The target is DNA mismatch repair protein MutT from Chloroflexota.

Target sequence: MSEKKYTKRHFTATGFLVNDVCVLLHWHEKVKAWLPLGGHIEENEDPVTAVLREIREESGIVANVFDSGSNFEFDNPLQITPPFTILIEDINDPIEGYHQHIDMIYICILDKSHNEKSEILPTGCLWVDIDSLRKKKPFLTPDGQLISPPDDVAIIASHAIKVVNGY

Starting nanobody, numbered sequentially along the chain: QVQLQESGGGLVQPGGSLRLSCAASGSITDSDQVGWYRQAPGKQREPVAISSNKEGTVYAEPVKGRFTISRDNAQNKVYLQMNSLKPEDTAVYYCWLQSFLSPRESWGQGTQVTVSS

The two are predicted to dock like this:
């Protein structure tokens, strides 16, 4: 009798942080790609908290999720912003092997009430404008190569910029 | 909005050196990324060197070991020391700045560097 095997899956949250006509990307050393900010959703963490924590940890920026949808007004249960979309991503990790991420995708914007003048954008972290995404402009990686963002990243990032700006 | 102005370009023989300067009209802070791009005839503008004051400096592979970016935040200046110049380095060189919270890029007018025998 054969048994079905289940692919190991982790929950992650990813934020497309939009400012003006740009999105923030970072160079992911293991994946070797320009990616939006994000990471694993930790124990007892909701996906909104996770995405905002990851943006802060990886960029130093305090952000909010962009909410363009209708909200219910409950005393209980508490509503959080749903992800813009959910993707299942294949991951090949040298140590953990093959697995998948159930990735909760958020569009994010700067928190205007916070002032981060002393913060420094980490090396490998950069603002990418919508025109550069459309033209597949390559960007200088920390190891000196010119690499363009992946097509799926560019598509979603371009959409996020348009949504925030009301296109 | 920071205004940028390059200087120091010119004609130089292969193997020679040039130092480019970029003057900014406003403050350059530790949180600003600064850099140099270049555009050869018929090619797209490409990054050459990018510096974050605390996070280090990144160079494009063709210029590693030959070019050095530096910054003087007190004088609002950015420099590019170019050594061992090659004909392939011929381009218009642009100063570039992008701040931590203001993602719009600032560009200089460009300065011509020509490496020729």
């Amino acid at each position: 009798m054969s048994e079905k095997k289940y692919t190991k899956r982790h929950f992650t949250a990813t934020g497309f942080l939009v400012n003006d006509v740009c999105v923030l990307l970072h160079w992911h050393e293991k994946v070797k790609a320009w990616l939006p900010l994000g990471g694993h959703i930790e124990e007892n963490e909701d996906p909104v908290t996770a995405v905002l924590r990851e943006i802060r940890e990886e960029s130093g920026i305090v952000a909010n999720v962009f909410d363009s949808g209708s909200n219910f007004e409950f005393d209980n249960p508490l509503q959080i912003t749903p992800p813009f979309t959910i993707l299942i991503e294949d991951i090949n990790d040298p140590i953990e092997g093959y697995h998948q991420h159930i990735d909760m995708i958020y569009i994010c914007i700067l928190d205007k009430s916070h002032n981060e003048k002393s913060e420094i954008l980490p090396t490998g972290c950069l603002w990418v404008d919508i025109d550069s995404l459309r033209k597949k402009k390559p960007f200088l990686t920390p190891d000196g190569q010119l690499i363009s963002p992946p097509d799926d990243v560019a598509i979603i990032a371009s959409h996020a910029i348009k949504v925030v700006n009301g296109y | 909005q920071v205004q940028l102005q390059e200087s120091g370009g010119g004609l130089v023989q292969p193997g020679g050196s040039l130092r480019l300067s970029c003057a900014a009209s406003g403050s350059i802070t530790d949180s600003d990324q600064v850099g140099w791009y270049r555009q050869a005839p018929g090619k797209q503008r490409e990054p050459v060197a990018i510096s974050s004051n605390k996070e280090g400096t990144v160079y494009a592979e063709p210029v590693k070991g030959r070019f050095t970016i530096s910054r003087d935040n007190a004088q609002n200046k950015v420099y590019l020391q170019m050594n061992s110049l090659k004909p392939e380095d011929t381009a218009v060189y642009y100063c570039w700045l992008q701040s931590f919270l203001s993602p719009r890029e600032s560009w200089g007018q460009g300065t011509q560097v020509t490496v020729s025998s």

All structures and binding effects described here come from computation rather than measurement.

## Variant 1: Ser31 and Phe100

The binder's Ser31, in CDR1, changes to His, as does Phe100 in CDR3. Ser31 grazes target Lys117, Glu119 and Ile120. Phe100 rests against target Ile61, Glu119, Ile120 and Leu121, and its backbone hydrogen-bonds to Trp127.

The pair is predicted to be very damaging, so the starting design remains the current lead. No reliable complex emerges. A polar ring may suit the largely hydrophobic surroundings of position 100 poorly, though His31 could also be responsible.

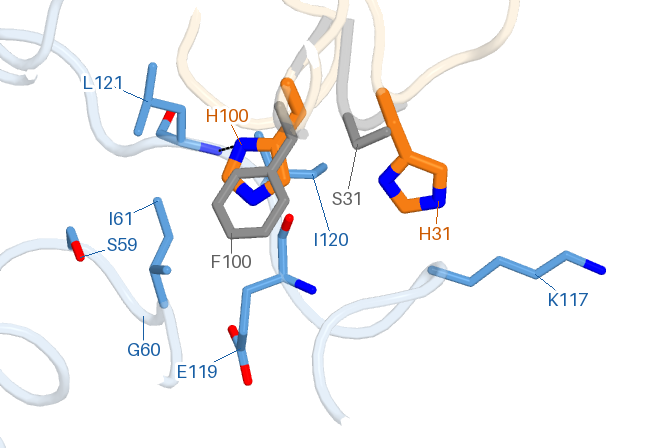
Phe100 to His and Ser31 to His near target Ile61, Lys117, Glu119, Ile120 and Leu121, with old side chains gray, new ones orange and target residues blue. The close-ups each come from a single predicted structure, whose polar contacts are dashed; the description keeps to bonds found in a majority of the models.

## Variant 2: Ser31 and Arg104

The substitutions are Ser31 to Asp, beside target Glu119, and Arg104 to Leu in CDR3, where the arginine forms a salt bridge with target Asp20.

Predicted affinity falls sharply, and the binder's placement becomes uncertain. Charge offers a plausible explanation: leucine cannot pair with Asp20, and Asp31 may repel Glu119.

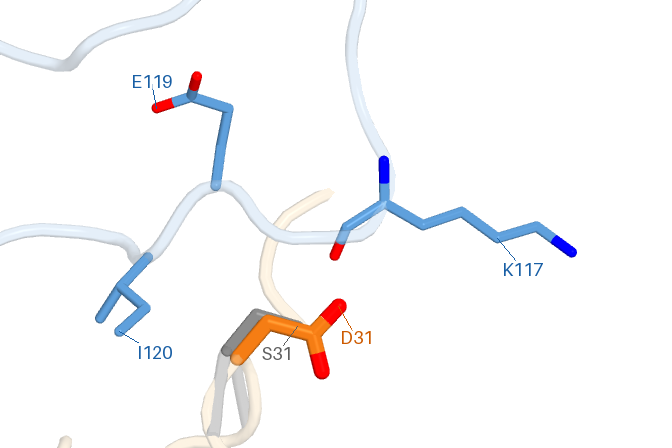
Ser31 to Asp, with target Lys117, Glu119 and Ile120.

## Variant 3: Gly56, Tyr59 and Phe100

Here Phe100 to Leu joins two CDR2 substitutions, Gly56 to Glu and Tyr59 to Phe. Gly56 brushes target Thr123, and Tyr59 skims target Leu140 and Gly144.

The combination is predicted to be tolerated, with no clear gain, and is not carried forward. Glu56 hydrogen-bonds to Thr123, while Phe59 remains peripheral. Leu100 loses target Ile120 but keeps Ile61, Glu119, Leu121 and the backbone bond to Trp127. Leucine seems able to do much of the ring's hydrophobic work, unless the other changes mask a cost.

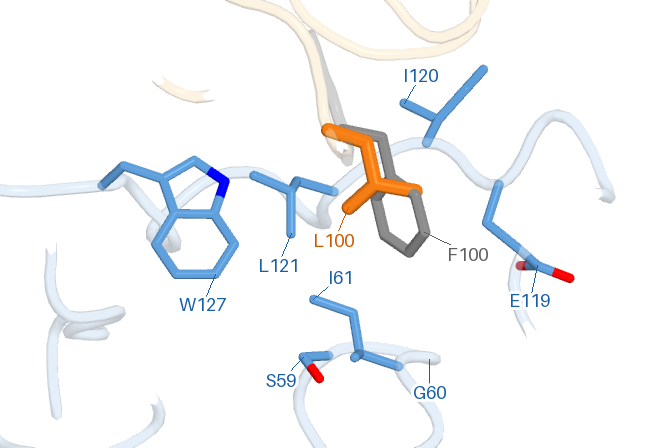
Phe100 to Leu among target Ile61, Glu119, Ile120, Leu121 and Trp127.

## Variant 4: Asp30, Tyr59 and Phe100

Asp30, a CDR1 residue just reaching target Ile120, changes to Thr, along with Tyr59 to Phe and Phe100 to Ser.

This variant is predicted to bind far more weakly and finds no dependable position. Since Phe59 appeared in a tolerated combination, suspicion falls mainly on Ser100, which is small and polar and would leave target Ile61 and Leu121 uncovered.

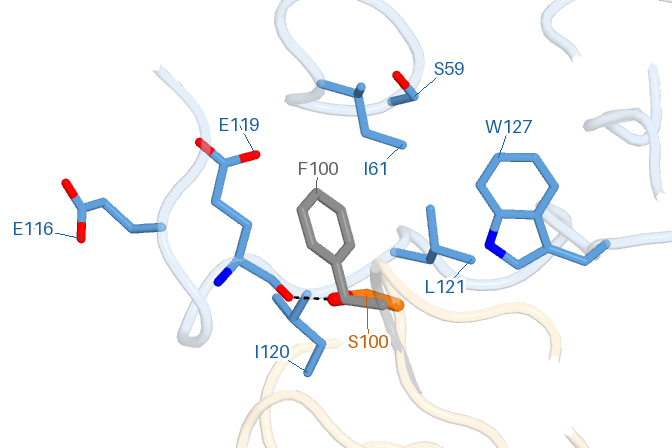
Phe100 to Ser, with target Ile61, Glu119, Ile120, Leu121 and Trp127.

## Variant 5: Ser31, Ser99 and Leu101

Ser31 to Ile accompanies Ser99 to His and Leu101 to Ile in CDR3. Ser99 lightly touches target Trp127, and the backbone of Leu101 hydrogen-bonds to target Asn19.

Together they are predicted to be highly harmful. With no trustworthy structure the cause is open, although replacing both small serines with bulkier residues could crowd the loops.

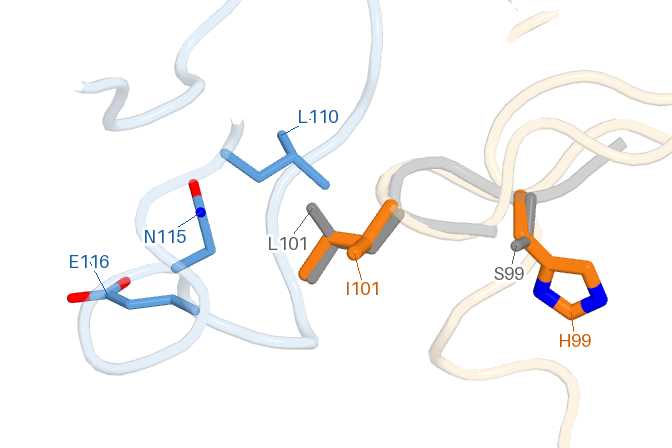
Leu101 to Ile and Ser99 to His, with target Leu110, Asn115 and Glu116.

## Variant 6: Gln33, Lys54 and Phe100

This variant combines Gln33 to Ile, Lys54 to Tyr and Phe100 to Val. Gln33, in CDR1, hydrogen-bonds to the backbone of target Cys125, whereas Lys54, in CDR2, has no lasting target partner.

Predicted affinity drops steeply, and the complex is poorly defined. Isoleucine cannot make glutamine's side-chain hydrogen bond, and valine may be too short to span the patch beneath Phe100.

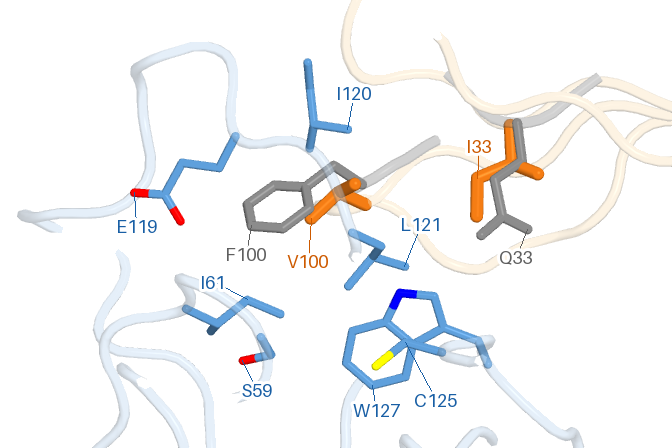
Phe100 to Val and Gln33 to Ile, with target Ile61, Leu121, Cys125 and Trp127.

## Variant 7: Asp30 and Gly56

Asp30 changes to Met and Gly56 to Gln. The original residues make only glancing contact, with target Ile120 and Thr123 respectively.

The pair is predicted to be severely damaging. Yet Met30 now leans on Ile120, and Gln56 hydrogen-bonds to Thr123. These contacts do not explain the loss, a reminder that added interactions need not make a better design.

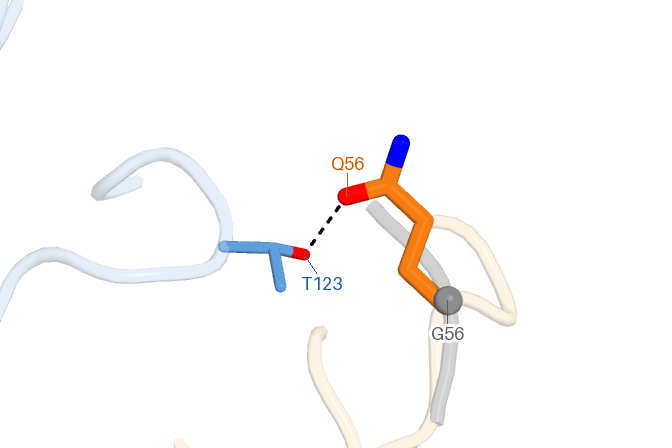
Gly56 to Gln beside target Thr123.

## Variant 8: Gln98 and Leu101

Both substitutions lie in CDR3: Gln98 to Ile and Leu101 to Arg. Gln98 lies against target Trp127, while Leu101 has its backbone bond to target Asn19.

The variant is predicted to bind more weakly. Arg101 forms a salt bridge with target Glu119, and binder Tyr37 meets target Lys137, but Ile98 only grazes target Cys22 and Trp127. Phe100 leaves target Ile120 and Leu121 for Trp127, and its backbone bond moves from Trp127 to Asn19. The lost packing may outweigh the new charge pair.

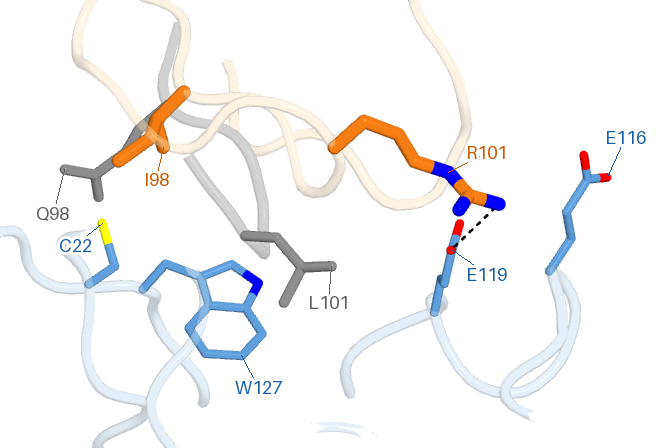
Leu101 to Arg and Gln98 to Ile, with the old binder laid onto the new pose near target Cys22, Glu116, Glu119 and Trp127.

## Variant 9: Lys54 and Pro103

Lys54, which makes no regular contact, changes to Phe, and Pro103 to Met. This CDR3 proline nestles against target Asn19, Cys22 and Trp127.

A large fall in affinity is predicted, with no convincing binding arrangement. Proline restrains the backbone while offering a compact surface, and flexible methionine probably reproduces neither feature. Phe54 may also contribute.

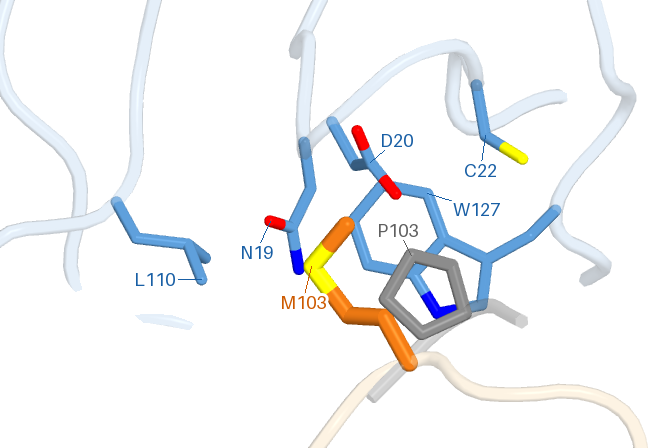
Pro103 to Met, with the variant laid onto the earlier design's pose near target Asn19, Asp20, Cys22 and Trp127.

## Variant 10: Ile50, Gln98 and Phe100

Ile50, a CDR2 residue touching target Leu140, changes to Tyr. Gln98 to Trp, against target Trp127, and Phe100 to Val complete the set.

These substitutions are predicted to be very harmful, leaving the binding mode unresolved. The new aromatic rings may overfill places that are already occupied, while valine may underfill its own.

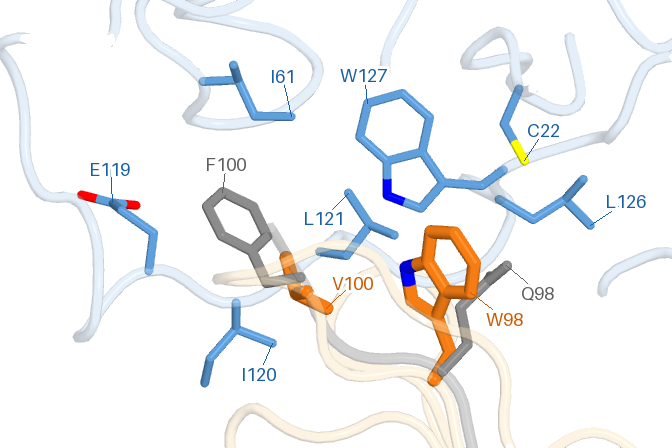
Phe100 to Val and Gln98 to Trp, with the variant laid onto the earlier design's pose near target Cys22, Ile61, Leu121 and Trp127.

## Variant 11: Phe100 and Leu101

Phe100 and Leu101, whose backbones bond to target Trp127 and Asn19 respectively, both change to Ile.

Predicted affinity falls. Both hydrogen bonds survive, but Ile100 retains only Leu121 from the target patch, losing Ile61, Glu119 and Ile120. Leucine kept more of that patch in variant 3, suggesting that shape matters as well as hydrophobicity: isoleucine, like valine, branches close to the backbone.

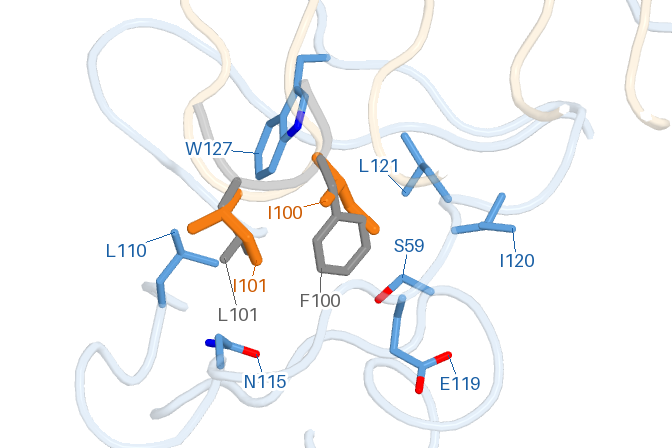
Phe100 to Ile and Leu101 to Ile, with target Glu119, Ile120, Leu121 and Trp127.

## Variant 12: Ile50, Ser52 and Pro103

The substitutions are Ile50 to Trp, Ser52 to Phe and Pro103 to Tyr. Ile50 contacts target Leu140, Ser52 in CDR2 skims target Leu121, and Pro103 meets target Asn19, Cys22 and Trp127.

Much weaker binding is predicted, and the nanobody cannot be placed reliably. Every new side chain is large and aromatic, so crowding is plausible, but no single one can be blamed.

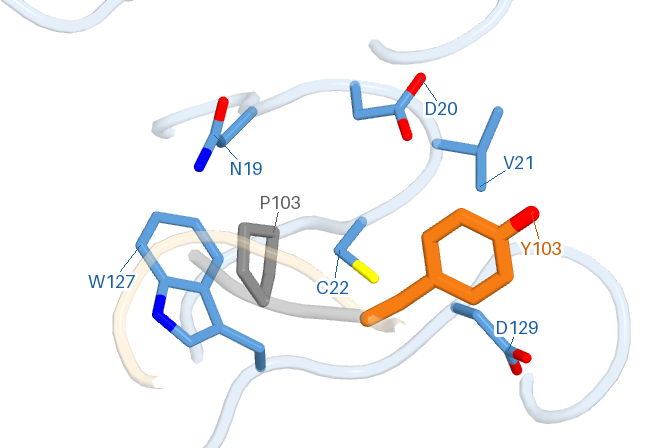
Pro103 to Tyr, with target Asn19, Asp20, Cys22 and Trp127.

## Variant 13: Ser31 and Phe100

Ser31, at the edge of target Lys117, Glu119 and Ile120, changes to Leu. Phe100, against Ile61 and Leu121 of the target, changes to Tyr.

The pair is predicted to be strongly damaging and yields no credible complex. Tyrosine's hydroxyl may be awkward to bury, or Leu31 may be too large. The starting design is still the current lead.

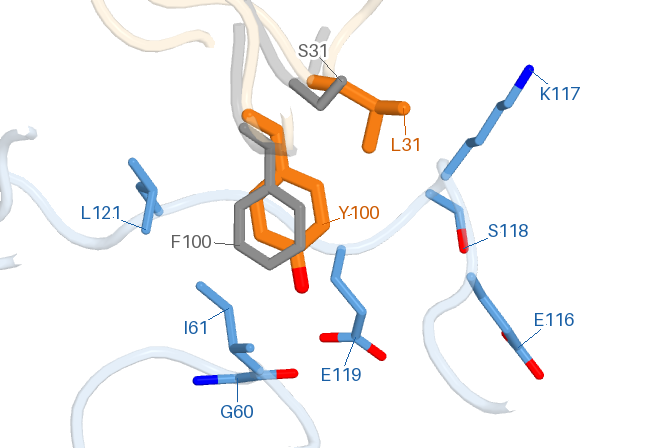
Phe100 to Tyr and Ser31 to Leu, with target Ile61, Lys117, Glu119 and Leu121.

## Variant 14: Ser52 and Leu101

Ser52, in marginal contact with target Leu121, changes to Gln. Leu101, bonded through its backbone to target Asn19, changes to His.

The pair is predicted to be advantageous, and this variant becomes the current lead. Gln52 reaches target Thr123 and hydrogen-bonds to the backbone of Gly124. His101 lies against target Lys117 and bonds to the backbones of Lys117 and Ser118. Binder Asn53 gains a bond to the target backbone at Leu121, while Phe100 exchanges target Ile120 for Leu110 and shifts its backbone bond from Trp127 to Asn19. Polar side chains satisfying exposed target backbone probably help, though the credit cannot be divided.

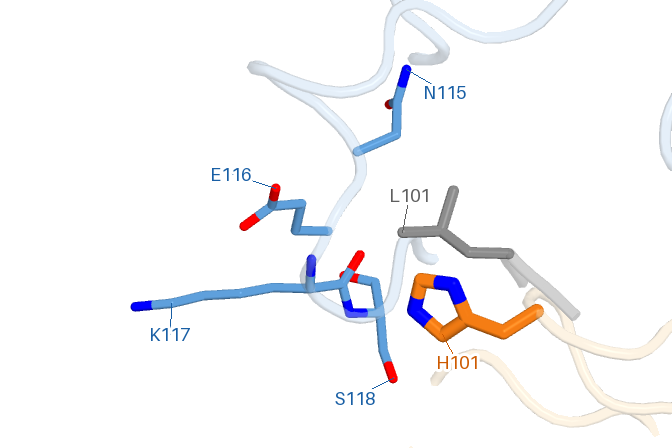
Leu101 to His beside target Asn115, Glu116, Lys117 and Ser118.

## Variant 15: Thr29, Gln98 and Arg104

The new lead receives Thr29 to Ile in CDR1, Gln98 to Phe and Arg104 to Ser. Thr29 brushes target Ser118. Gln98 rests on target Trp127 and now bonds to its backbone, while Arg104 pairs with target Asp20 and touches Val21.

Predicted affinity plunges, and no well-defined complex remains. Phenylalanine cannot supply that hydrogen bond, nor serine the salt bridge, and either loss could matter.

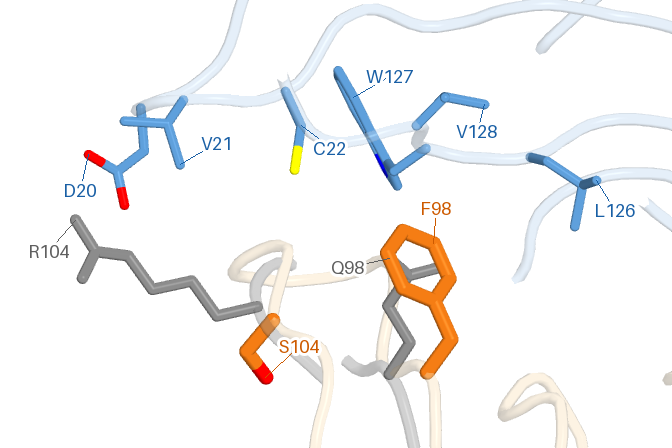
Gln98 to Phe and Arg104 to Ser, with target Asp20, Val21, Cys22 and Trp127.

## Variant 16: Ser31 and Pro103

Ser31 changes to His and Pro103 to Thr. In the current lead, Ser31 hydrogen-bonds to target Ser118 and touches Glu119, while Pro103 sits against target Asn19, Asp20, Cys22 and Trp127.

This variant is predicted to bind much more weakly. His31 gives up Ser118, bonding instead to the Glu119 backbone and touching Ile120, and Thr103 loses Asp20. Gln98 also stops resting on Trp127, and Phe100 loses target Leu110. These wider losses suggest that CDR3 seats less well, perhaps for lack of proline's rigidity.

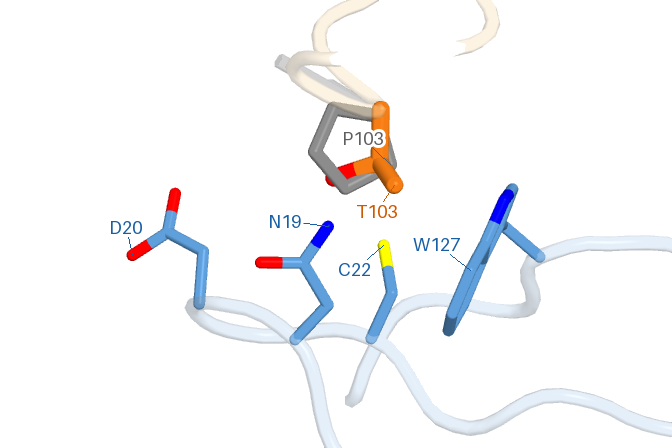
Pro103 to Thr, with target Asn19, Asp20, Cys22 and Trp127.

## Variant 17: Gln52, Gln98 and Phe100

Gln52 to Arg joins Gln98 to Phe and Phe100 to Val. The glutamines bond to the target backbone at Gly124 and Trp127 respectively, and Phe100 contacts target Ile61, Leu110, Glu119 and Trp127.

The set is predicted to be extremely harmful, with the binder's position left in doubt. Disturbing both hydrogen bonds while shrinking the hydrophobic anchor probably removes too much support.

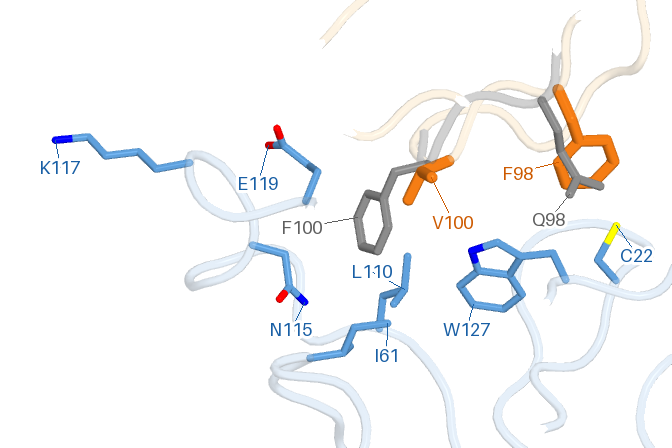
Phe100 to Val and Gln98 to Phe, with target Cys22, Ile61, Leu110, Glu119 and Trp127.

## Variant 18: Gly56, Thr57 and Ser99

Gly56 to Asp and Thr57 to Pro in CDR2 accompany Ser99 to Gly. Gly56 grazes target Thr123, Thr57 has no persistent partner, and Ser99 brushes target Trp127.

The variant is predicted to bind more tightly and becomes the current lead. The new residues touch the target no more than the old ones, but Gln52 gains a hydrogen bond to the backbone of target Cys125. The benefit may be indirect, with proline stiffening CDR2 or glycine letting CDR3 settle.

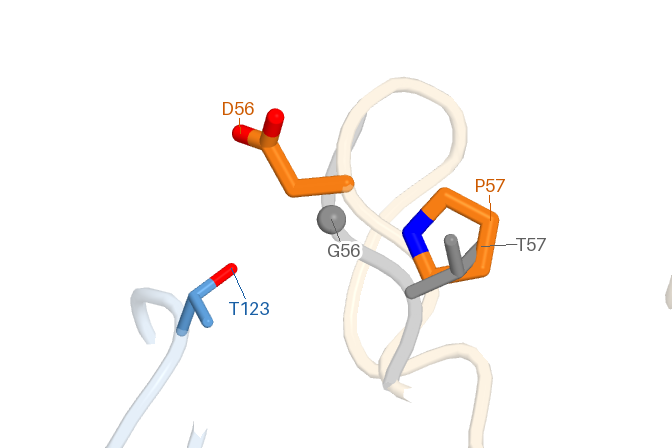
Gly56 to Asp and Thr57 to Pro near target Thr123.

## What this target asks of a binder

Variant 18 is the best design overall, predicted to bind far more tightly than the start through a confidently modelled interface. It carries Ser52 to Gln, Gly56 to Asp, Thr57 to Pro, Ser99 to Gly and Leu101 to His.

Final sequence: QVQLQESGGGLVQPGGSLRLSCAASGSITDSDQVGWYRQAPGKQREPVAISQNKEDPVYAEPVKGRFTISRDNAQNKVYLQMNSLKPEDTAVYYCWLQGFHSPRESWGQGTQVTVSS

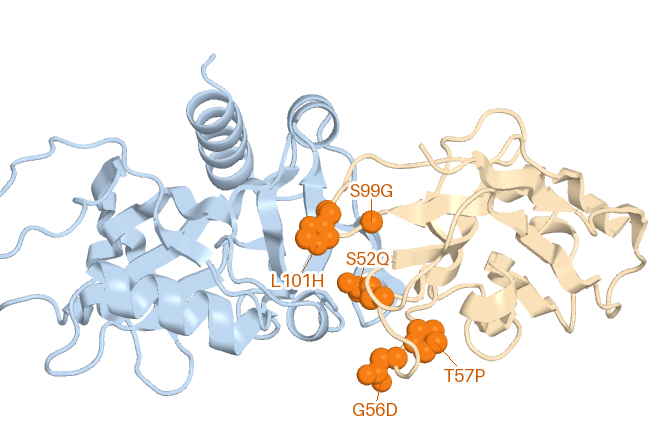
The whole final complex, with the target pale blue, the binder pale orange and side chains that differ from the start as orange spheres.

The predictions favor a CDR3 gathered around target Trp127. Position 100 suits a large hydrophobic side chain: in the final model, Phe100 contacts target Ile61, Leu110, His114, Glu119, Leu121 and Trp127. Leucine is the only replacement seen in a tolerated variant. Beside it, the favored residues are Gln98, bonding to the Trp127 backbone, compact Pro103, and positively charged Arg104 opposite target Asp20.

Polar side chains with some reach are favored at positions 52 and 101. Gln52 bonds to the target backbone at Pro122, Gly124 and Cys125, and His101 now bonds to target Glu119. Binder Pro47, Ile50 and Val58 provide modest-sized hydrophobic cover for target Leu140, while framework Glu61 and Lys64 bond to the target backbone at Gly144 and Asp143.

Because substitutions always came in groups, the cautions are inferences. The predictions argue against replacing the small Ser31, putting aromatic bulk at 50 or 98, losing Pro103 or Arg104, and placing polar or beta-branched residues at 100.